# Reading an antibody interface on quinol monooxygenase

Let's begin with a methionine. It sits on a helix of our target, quinol monooxygenase, and loops from both chains of an antibody Fv gather around its flexible, oily side chain. Every structure and binding effect we discuss is a computed prediction, with no experiment behind it.

Here is the target: MIIIHATFHVRQENRDLFQTESVPLITGSRMESGNIRYTLYEDPSDRNSFILVEEWKDEKAVQRHRQSAQVTAFMARADLLFDRPTAISCYSARKLPSE

And here is the starting Fv: VH: EVQLEESGGGLVTPGGSLRLSCAASGYTGTAPVMSWVRQTPEKRLEWVAFIYNLFNFISYPDTVKGRFTISRDDAKNTLYLQMSSLQSEDTAMYYCTRRYTLKKEYWGRGTTLTVSS VL: QAVVTQESALTTSPGETVTLTCRSSTGAVTELHSANWVQEKPDHLFTGLIGATNIRIAGVPVRFSGSLIGGKAALTITGAQTEDEAIYFCALKYGTTWVFGGGTKLTVL

In silico complex, binder last:
């Protein structure tokens, strides 16, 4: 299982655009066969800070996602959205037994 | 202060291959946005390749798509451009760029590629 | 197949305000085109000035400003100085691609 965390800080004036443009990204990505989770969270202490939590079956699923139409559409506007470096973390992970 | 140094340019015959490199110094962070831009002998600027850390998103203009490959090695703070099937219209000065924020953008000094028979 | 058009040359004097423009063949330039301005000085010295239409790059003098005027991107130099004599390129974003203008040679006499 692959876990990806993408941390964003958006320009205040483009916060509504970011939230609007992220909807097709999220809905399209959740429909991909290898997607386990694809969820955007807002930081309650900084309303312009967000984390996208992605979970994928394997690396092949991740590579197909990176070439998807919804990623391409989102990236057309990404340069306008952020005022800080986007931080990306990627992990190979095993789900532990539930308790 | 970030400084960018391109290398790997030279003289190549049509159909040849070269790899350009761009080393960054003076700053240890990973740039989320990097590109290659070229200036032709006619002094026109042309965008050649773009790479974004988000999704490892890569974009090329049609003029180089399939012939050029951008890549990066973040551990070495180095950006690469692998070029193949070079043609005379690829003759240019090639610059690398890095954008760390909306307010922090850097250009290298360029490396010259000449494609001539 | 967008074409980005700039004045080929402009002349100004020290202390004067000059505005360079950047036009798109596809229609009005908007914030979505994310206009970038770059200065070229001898010998092949490129410096980013403005990104995202109006964001001044760190270290760029405050006399440089970016805006949208009359459906064009604009670079305004308020109180031009002799060292501002250079070639100025704009670039506009179309989706995930960038197109440069032909450059404006600014002469300061």
């Amino acid at each position: 299982m692959i876990i990806i965390h993408a941390t964003f800080h958006v320009r205040q004036e483009n916060r509504d655009l970011f939230q609007t443009e992220s909807v097709p990204l999220i809905t399209g990505s959740r429909m991909e066969s290898g997607n386990i989770r694809y969820t955007l969270y807002e930081d309650p202490s900084d309303r312009n800070s967000f984390i996208l939590v992605e979970e994928w079956k394997d690396e092949k699923a991740v590579q197909r996602h990176r070439q998807s139409a919804q990623v391409t559409a989102f990236m057309a506007r990404a340069d306008l959205l952020f005022d800080r470096p986007t931080a990306i973390s990627c992990y190979s992970a095993r789900k532990l037994p539930s308790e | 202060e970030v400084q960018l140094e391109e290398s790997g340019g030279g003289l190549v015959t049509p159909g040849g291959s070269l790899r350009l490199s761009c080393a960054a110094s003076g700053y240890t962070g990973t740039a989320p946005v990097m590109s290659w831009v070229r200036q032709t002998p006619e002094k026109r600027l042309e965008w050649v390749a773009f790479i974004y850390n988000l999704f490892n998103f890569i974009s090329y203009p049609d003029t180089v798509k399939g012939r050029f490959t951008i890549s990066r090695d973040d551990a070495k703070n180095t950006l690469y451009l692998q070029m193949s099937s070079l043609q005379s219209e690829d003759t240019a000065m090639y610059y690398c760029t890095r954008r760390y924020t909306l307010k922090k953008e850097y250009w290298g000094r360029g490396t010259t590629l000449t494609v001539s028979s | 197949q967008a074409v980005v058009t700039q004045e080929s040359a402009l002349t100004t004097s020290p202390g004067e305000t000059v505005t360079l423009t950047c036009r798109s063949s596809t229609g009005a330039v908007t914030e979505l085109h994310s206009a970038n301005w770059v200065q070229e000085k001898p010998d092949h010295l490129f410096t980013g000035l403005i990104g995202a239409t109006n964001i001044r790059i760190a270290g760029v003098p405050v006399r440089f400003s970016g805006s949208l005027i009359g459906g064009k991107a604009a670079l305004t130099i308020t109180g031009a100085q002799t060292e501002d004599e250079a070639i100025y390129f704009c670039a506009l974003k179309y989706g995930t691609t960038w197109v440069f203008g032909g450059g404006t040679k600014l002469t300061v006499l």

Numbering runs sequentially along each chain. I call the binder's residues heavy or light, so any residue without that label is the target's.

Our methionine is M75. Heavy Y52, L54, F55 and F57, all in CDR-H2, lie against it, as does light T96. Nearby, light K93 pairs with D79, while heavy CDR-H1 and CDR-H3 meet the loop around P85. We compare each mutant with the current lead, which for now is the starting design.

## 1. Heavy F55Y

Heavy F55 nestles among L25, H65, V71 and M75, and the edit adds a hydroxyl to its ring. The prediction is that this hurts binding badly. The mutant has no reliable modelled pose, so we can only infer why: in these mostly nonpolar surroundings, the hydroxyl may lack room or a partner to replace water. We keep phenylalanine.

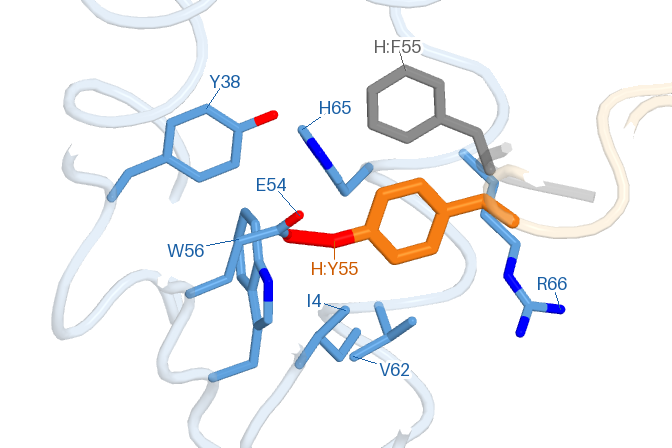
Heavy F55Y with target Y38, E54, H65 and R66, showing the old side chain in gray, the new one in orange and the target's residues in blue. These views use one predicted model apiece and draw its polar contacts as dashes; the text counts only contacts that most of the models share.

## 2. Light T96N

Now cross to CDR-L3, where light T96 rests on M75 and A76. In this binder, swapping it for asparagine boosts predicted binding. Light N96 keeps those contacts and adds hydrogen bonds to the backbone of T72 and A76. Its amide probably reaches backbone atoms that the shorter threonine cannot. This mutant becomes the current lead.

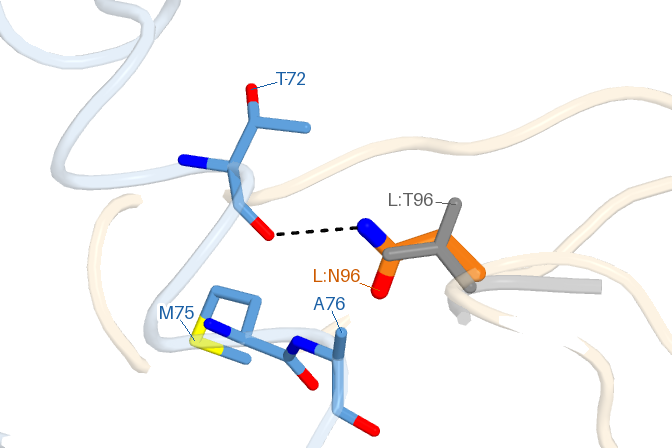
Light T96N beside target T72, M75 and A76.

## 3. Heavy Y52W/light S34N

Heavy Y52 lies against M75 and A78, while light S34, in CDR-L1, only grazes D79 and L80. If you enlarge both, predicted binding goes down sharply, and the complex no longer settles into a trustworthy arrangement. Crowding along the helix is plausible, but we cannot tell which edit is responsible. Neither is kept.

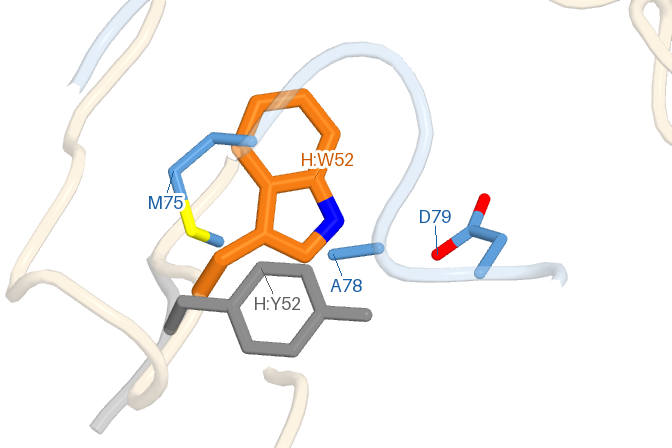
Heavy Y52W, laid onto the earlier design's pose, with target M75, A78 and D79.

## 4. Heavy F55Y

We return to this edit, now with light N96 present. Here heavy F55 touches L25, H65, V71, F74 and M75, and its backbone hydrogen-bonds to R66. Predicted binding with tyrosine worsens greatly, again without a dependable pose. The light-chain change offers no rescue, which suggests that the pocket itself disfavors the hydroxyl.

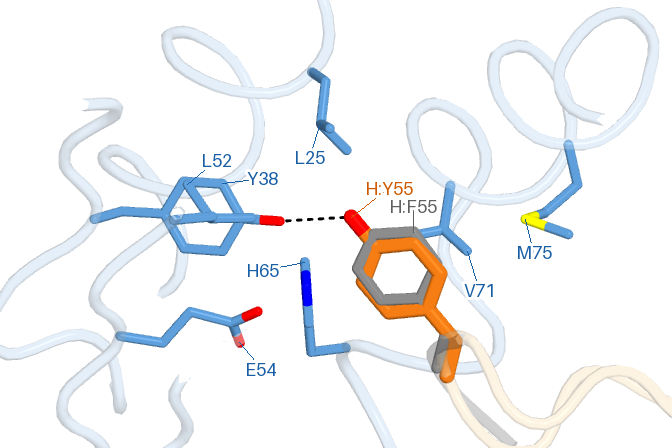
Heavy F55Y among target L25, Y38, L52, E54, H65, V71 and M75.

## 5. Light K93R

Light K93, in CDR-L3, forms a salt bridge with D79, leans on A76 and D79, and hydrogen-bonds to the backbone of M75 and A76. Arginine keeps the charge, yet in the prediction it seems to hurt binding severely, and the binder's placement becomes uncertain. Lysine's compact ammonium tip may fit between these partners where a broad, flat guanidinium does not. Lysine stays.

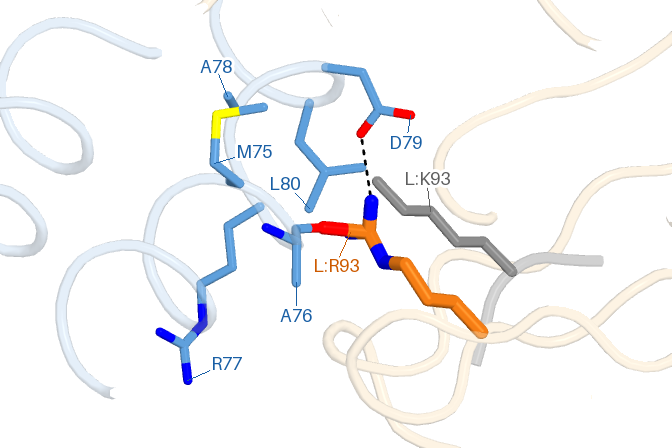
Light K93R with the target stretch from M75 to L80.

## 6. Light G95H

Further along that loop, light G95 just brushes A76. In this binder, histidine there greatly reduces predicted binding, and no convincing pose emerges. A ring may collide with the helix, or the loop may need a backbone shape that glycine adopts easily. So a faint contact need not mean spare room, and we keep glycine.

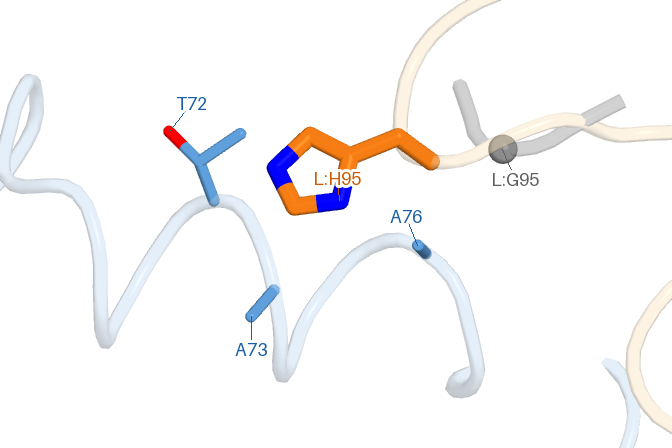
Light G95H near target T72, A73 and A76.

## 7. Light L32W

Light L32, in CDR-L1, rests against R77. If you put tryptophan here, predicted binding drops steeply, leaving no pose we can rely on. Indole rings often stack well on arginine, but this one may simply be too bulky for the space. Leucine stays.

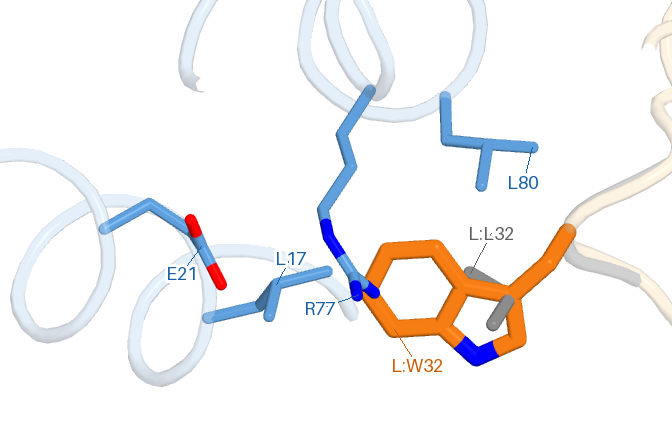
Light L32W, laid onto the earlier design's pose, with target L17, E21, R77 and L80.

## 8. Heavy L102V

Over in CDR-H3, heavy L102 touches R11. Predicted binding with the shorter valine holds about steady. Heavy V102 still reaches R11, so leucine's extra length apparently contributes little. With nothing gained, the current lead stands.

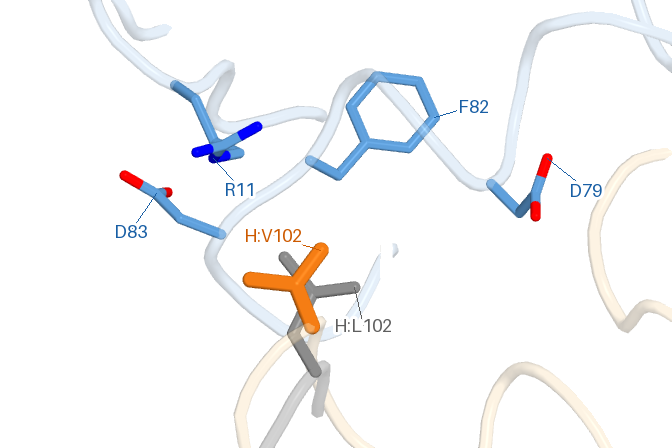
Heavy L102V with target R11, D79, F82 and D83.

## 9. Light L32R

Back to light L32 and its contact with R77, this time with arginine. The edit is predicted to do serious harm, and the docking becomes unreliable. Like tryptophan, arginine is larger than leucine, and it also brings positive charge next to a positive target residue. Size, repulsion or both could matter, and we drop the edit.

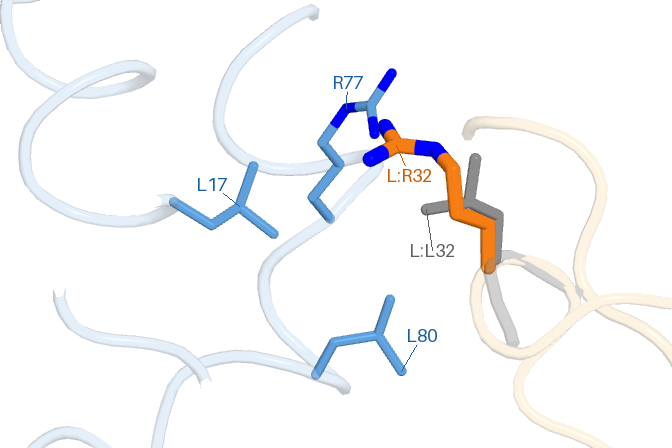
Light L32R, laid onto the earlier design's pose, with target L17, R77 and L80.

## 10. Heavy T30S/I58K

Neither heavy T30, in CDR-H1, nor heavy I58, in CDR-H2, makes lasting contact with the target. In this binder, changing them together boosts predicted binding. The new serine and lysine make no lasting contact either, so the interface doesn't explain the gain, and we cannot credit one edit alone. Both enter the current lead.

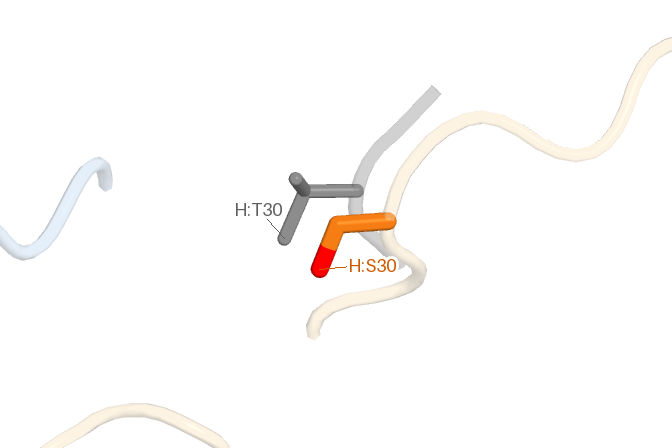
Heavy T30S, with no target residue close enough to be drawn.

## 11. Heavy L102Y

Now we replace heavy L102, still against R11, with something larger. If you make it tyrosine, predicted binding stays roughly where it is. Heavy Y102 trades R11 for contact with D79 and hydrogen bonds to the backbone of D79 and L80. Those gains may just offset the loss, or this position may carry little weight. We keep leucine.

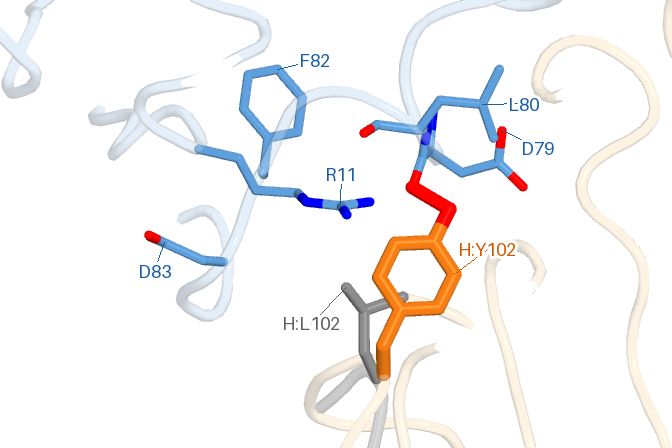
Heavy L102Y with target R11, D79, L80, F82 and D83.

## 12. Heavy Y52G/L54I

Heavy Y52 covers M75 and A78, and heavy L54 sits among F8, F74, M75 and T86. Predicted binding with glycine and isoleucine in their places worsens drastically, and the binder finds no clear seat. Glycine removes a whole ring, while isoleucine moves a branch next to the backbone. Either could spoil the fit around M75, and both are discarded.

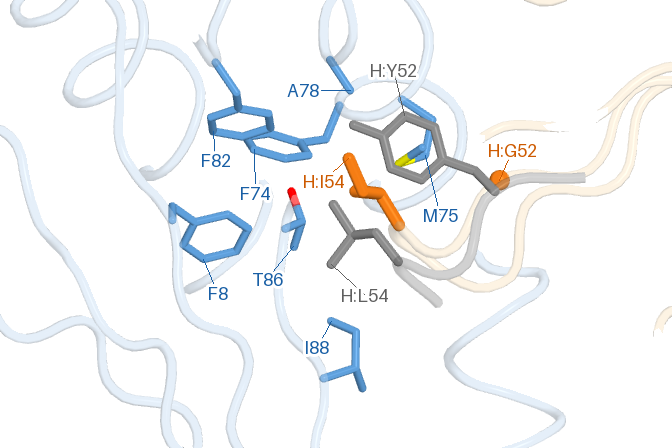
Heavy Y52G/L54I, laid onto the earlier design's pose, with target F8, F74, M75, A78, F82, T86 and I88.

## 13. Heavy P32L

Heavy P32, in CDR-H1, touches P85. Leucine here seems to help predicted binding. Heavy L32 reaches R84 as well as P85, and its neighbors adjust: heavy Y52 gains a hydrogen bond to D79, heavy N53 gains one to T86, and heavy L54 meets F82. Meanwhile, heavy N53 leaves I88 and heavy N56 leaves R66. A longer nonpolar side chain, or release from proline's constraint, may seat the loops better. This is now the current lead.

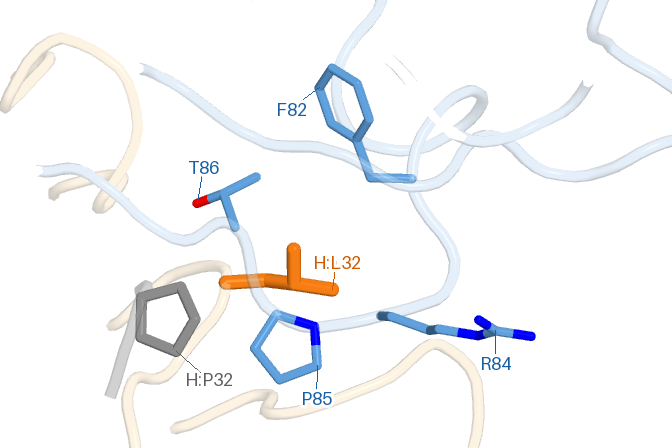
Heavy P32L with target F82, R84, P85 and T86.

## 14. Light E31V

Light E31, in CDR-L1, skims L80. In this binder, valine leaves predicted binding essentially unaltered, and its contact with L80 is just as faint. Elsewhere, heavy F57 picks up V71, while heavy R99 loses a salt bridge with D79. Light position 31 is probably too peripheral for its charge to matter much, and we keep glutamate.

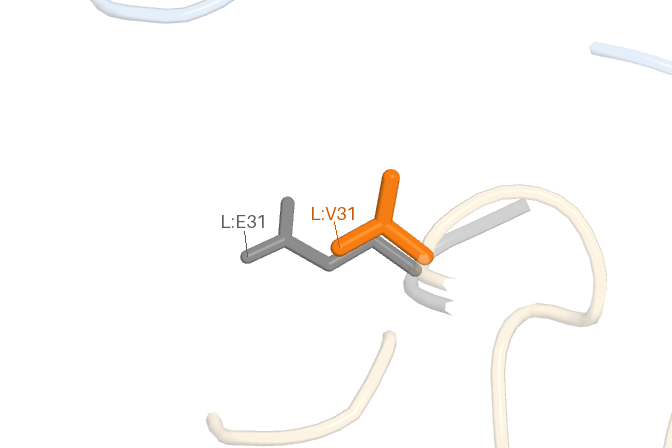
Light E31V, with no target residue near enough to be drawn.

## 15. Light L32E

Once more we take light L32, resting on R77, and now make it negative. If you put glutamate here, predicted binding stays about the same. Light E32 forms a salt bridge with R77, while heavy N53 loses a hydrogen bond to T86. Glutamate is closer to leucine in size than tryptophan or arginine is, which may explain the tolerance, but the ion pair perhaps only repays the lost packing and displaced water. Leucine remains.

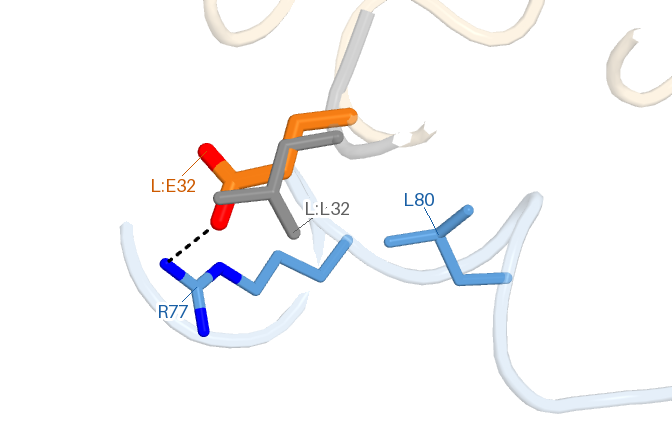
Light L32E beside target R77 and L80.

## 16. Heavy L32I

Heavy L32 lies against R84 and P85. Predicted binding with its isomer, isoleucine, holds at a similar level. Heavy I32 shifts onto F82, D83 and R84. Heavy Y52 moves its hydrogen bond to the backbone of D79, light S34 bonds to D79, heavy F57 gains V71, and light K93 lets go of the M75 backbone. The target loop seems to accept either nonpolar shape, so the current lead stands.

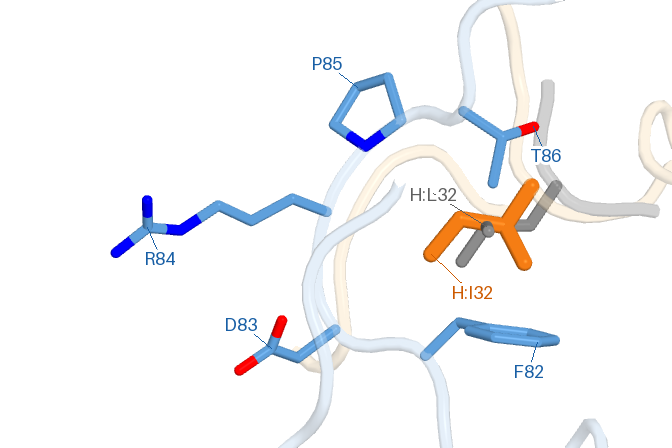
Heavy L32I with the target loop from F82 to T86.

## 17. Heavy F57W

Heavy F57 presses on T72 and M75. Tryptophan here seems to hurt predicted binding, though less severely than the other losses we have seen. Heavy W57 touches the same residues, so the contacts don't explain the decline. The larger ring may just fit less comfortably, and we keep phenylalanine.

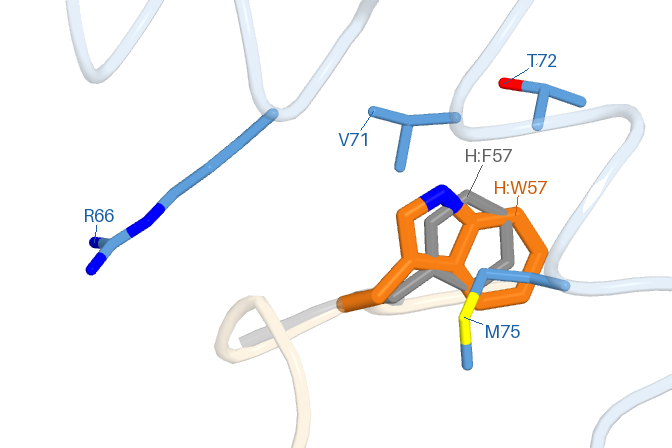
Heavy F57W with target R66, V71, T72 and M75.

## 18. Light K93H

In the current lead, light K93 lies against D79, forms a salt bridge with it and hydrogen-bonds to the M75 backbone. In this binder, histidine reduces predicted binding sharply. Light H93 only grazes A76 and D79, and the hydrogen bonds from heavy Y52 to D79 and from light N96 to the T72 backbone disappear too. Histidine is shorter and mostly neutral. Taken with the arginine mutant, this suggests the site needs lysine's charge, reach and slim shape together. Lysine stays.

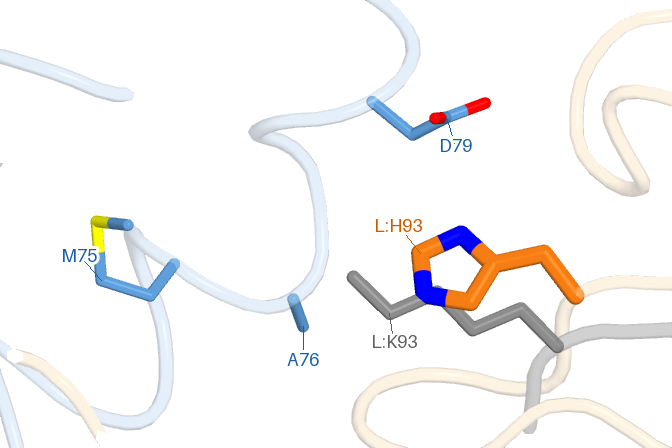
Light K93H with target M75, A76 and D79.

## What this target wants

The best design is mutant 13, carrying heavy T30S/P32L/I58K and light T96N. It has a confidently modelled interface and is predicted to bind far better than the starting Fv.

Here is its sequence: VH: EVQLEESGGGLVTPGGSLRLSCAASGYTGSALVMSWVRQTPEKRLEWVAFIYNLFNFKSYPDTVKGRFTISRDDAKNTLYLQMSSLQSEDTAMYYCTRRYTLKKEYWGRGTTLTVSS VL: QAVVTQESALTTSPGETVTLTCRSSTGAVTELHSANWVQEKPDHLFTGLIGATNIRIAGVPVRFSGSLIGGKAALTITGAQTEDEAIYFCALKYGNTWVFGGGTKLTVL

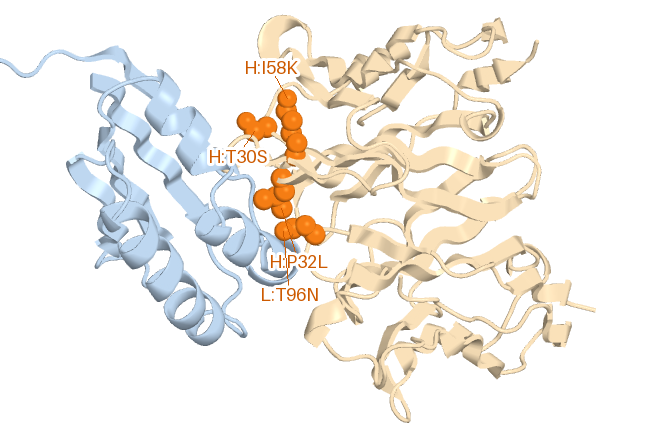
The whole final complex, with the target in pale blue, the binder in pale orange and the side chains that differ from the start as orange spheres.

So come back to M75. The predictions favor surrounding it with well-fitted, largely nonpolar side chains: phenylalanine at heavy 55, reaching toward L25, L52, H65 and V71, and phenylalanine at heavy 57. Heavy Y52 and L54 complete that cluster, although we changed them only in paired edits.

Along the same helix, the predictions favor precise polar partners: lysine at light 93 for D79, and asparagine at light 96 for the backbone of T72 and A76. Heavy Y52 and R99 also engage D79. Against the loop around R84, they favor leucine or isoleucine at heavy 32, with heavy N53 bonding to T86 nearby. Heavy T30S/I58K is favored as a pair, for reasons the contacts don't reveal.

There appears to be latitude at heavy 102 and light 31, and light 32 accepts leucine or glutamate opposite R77. What the predictions warn against is a hydroxyl on heavy F55, tryptophan at heavy 57, arginine or histidine at light 93, histidine in place of light G95, and tryptophan or arginine at light 32.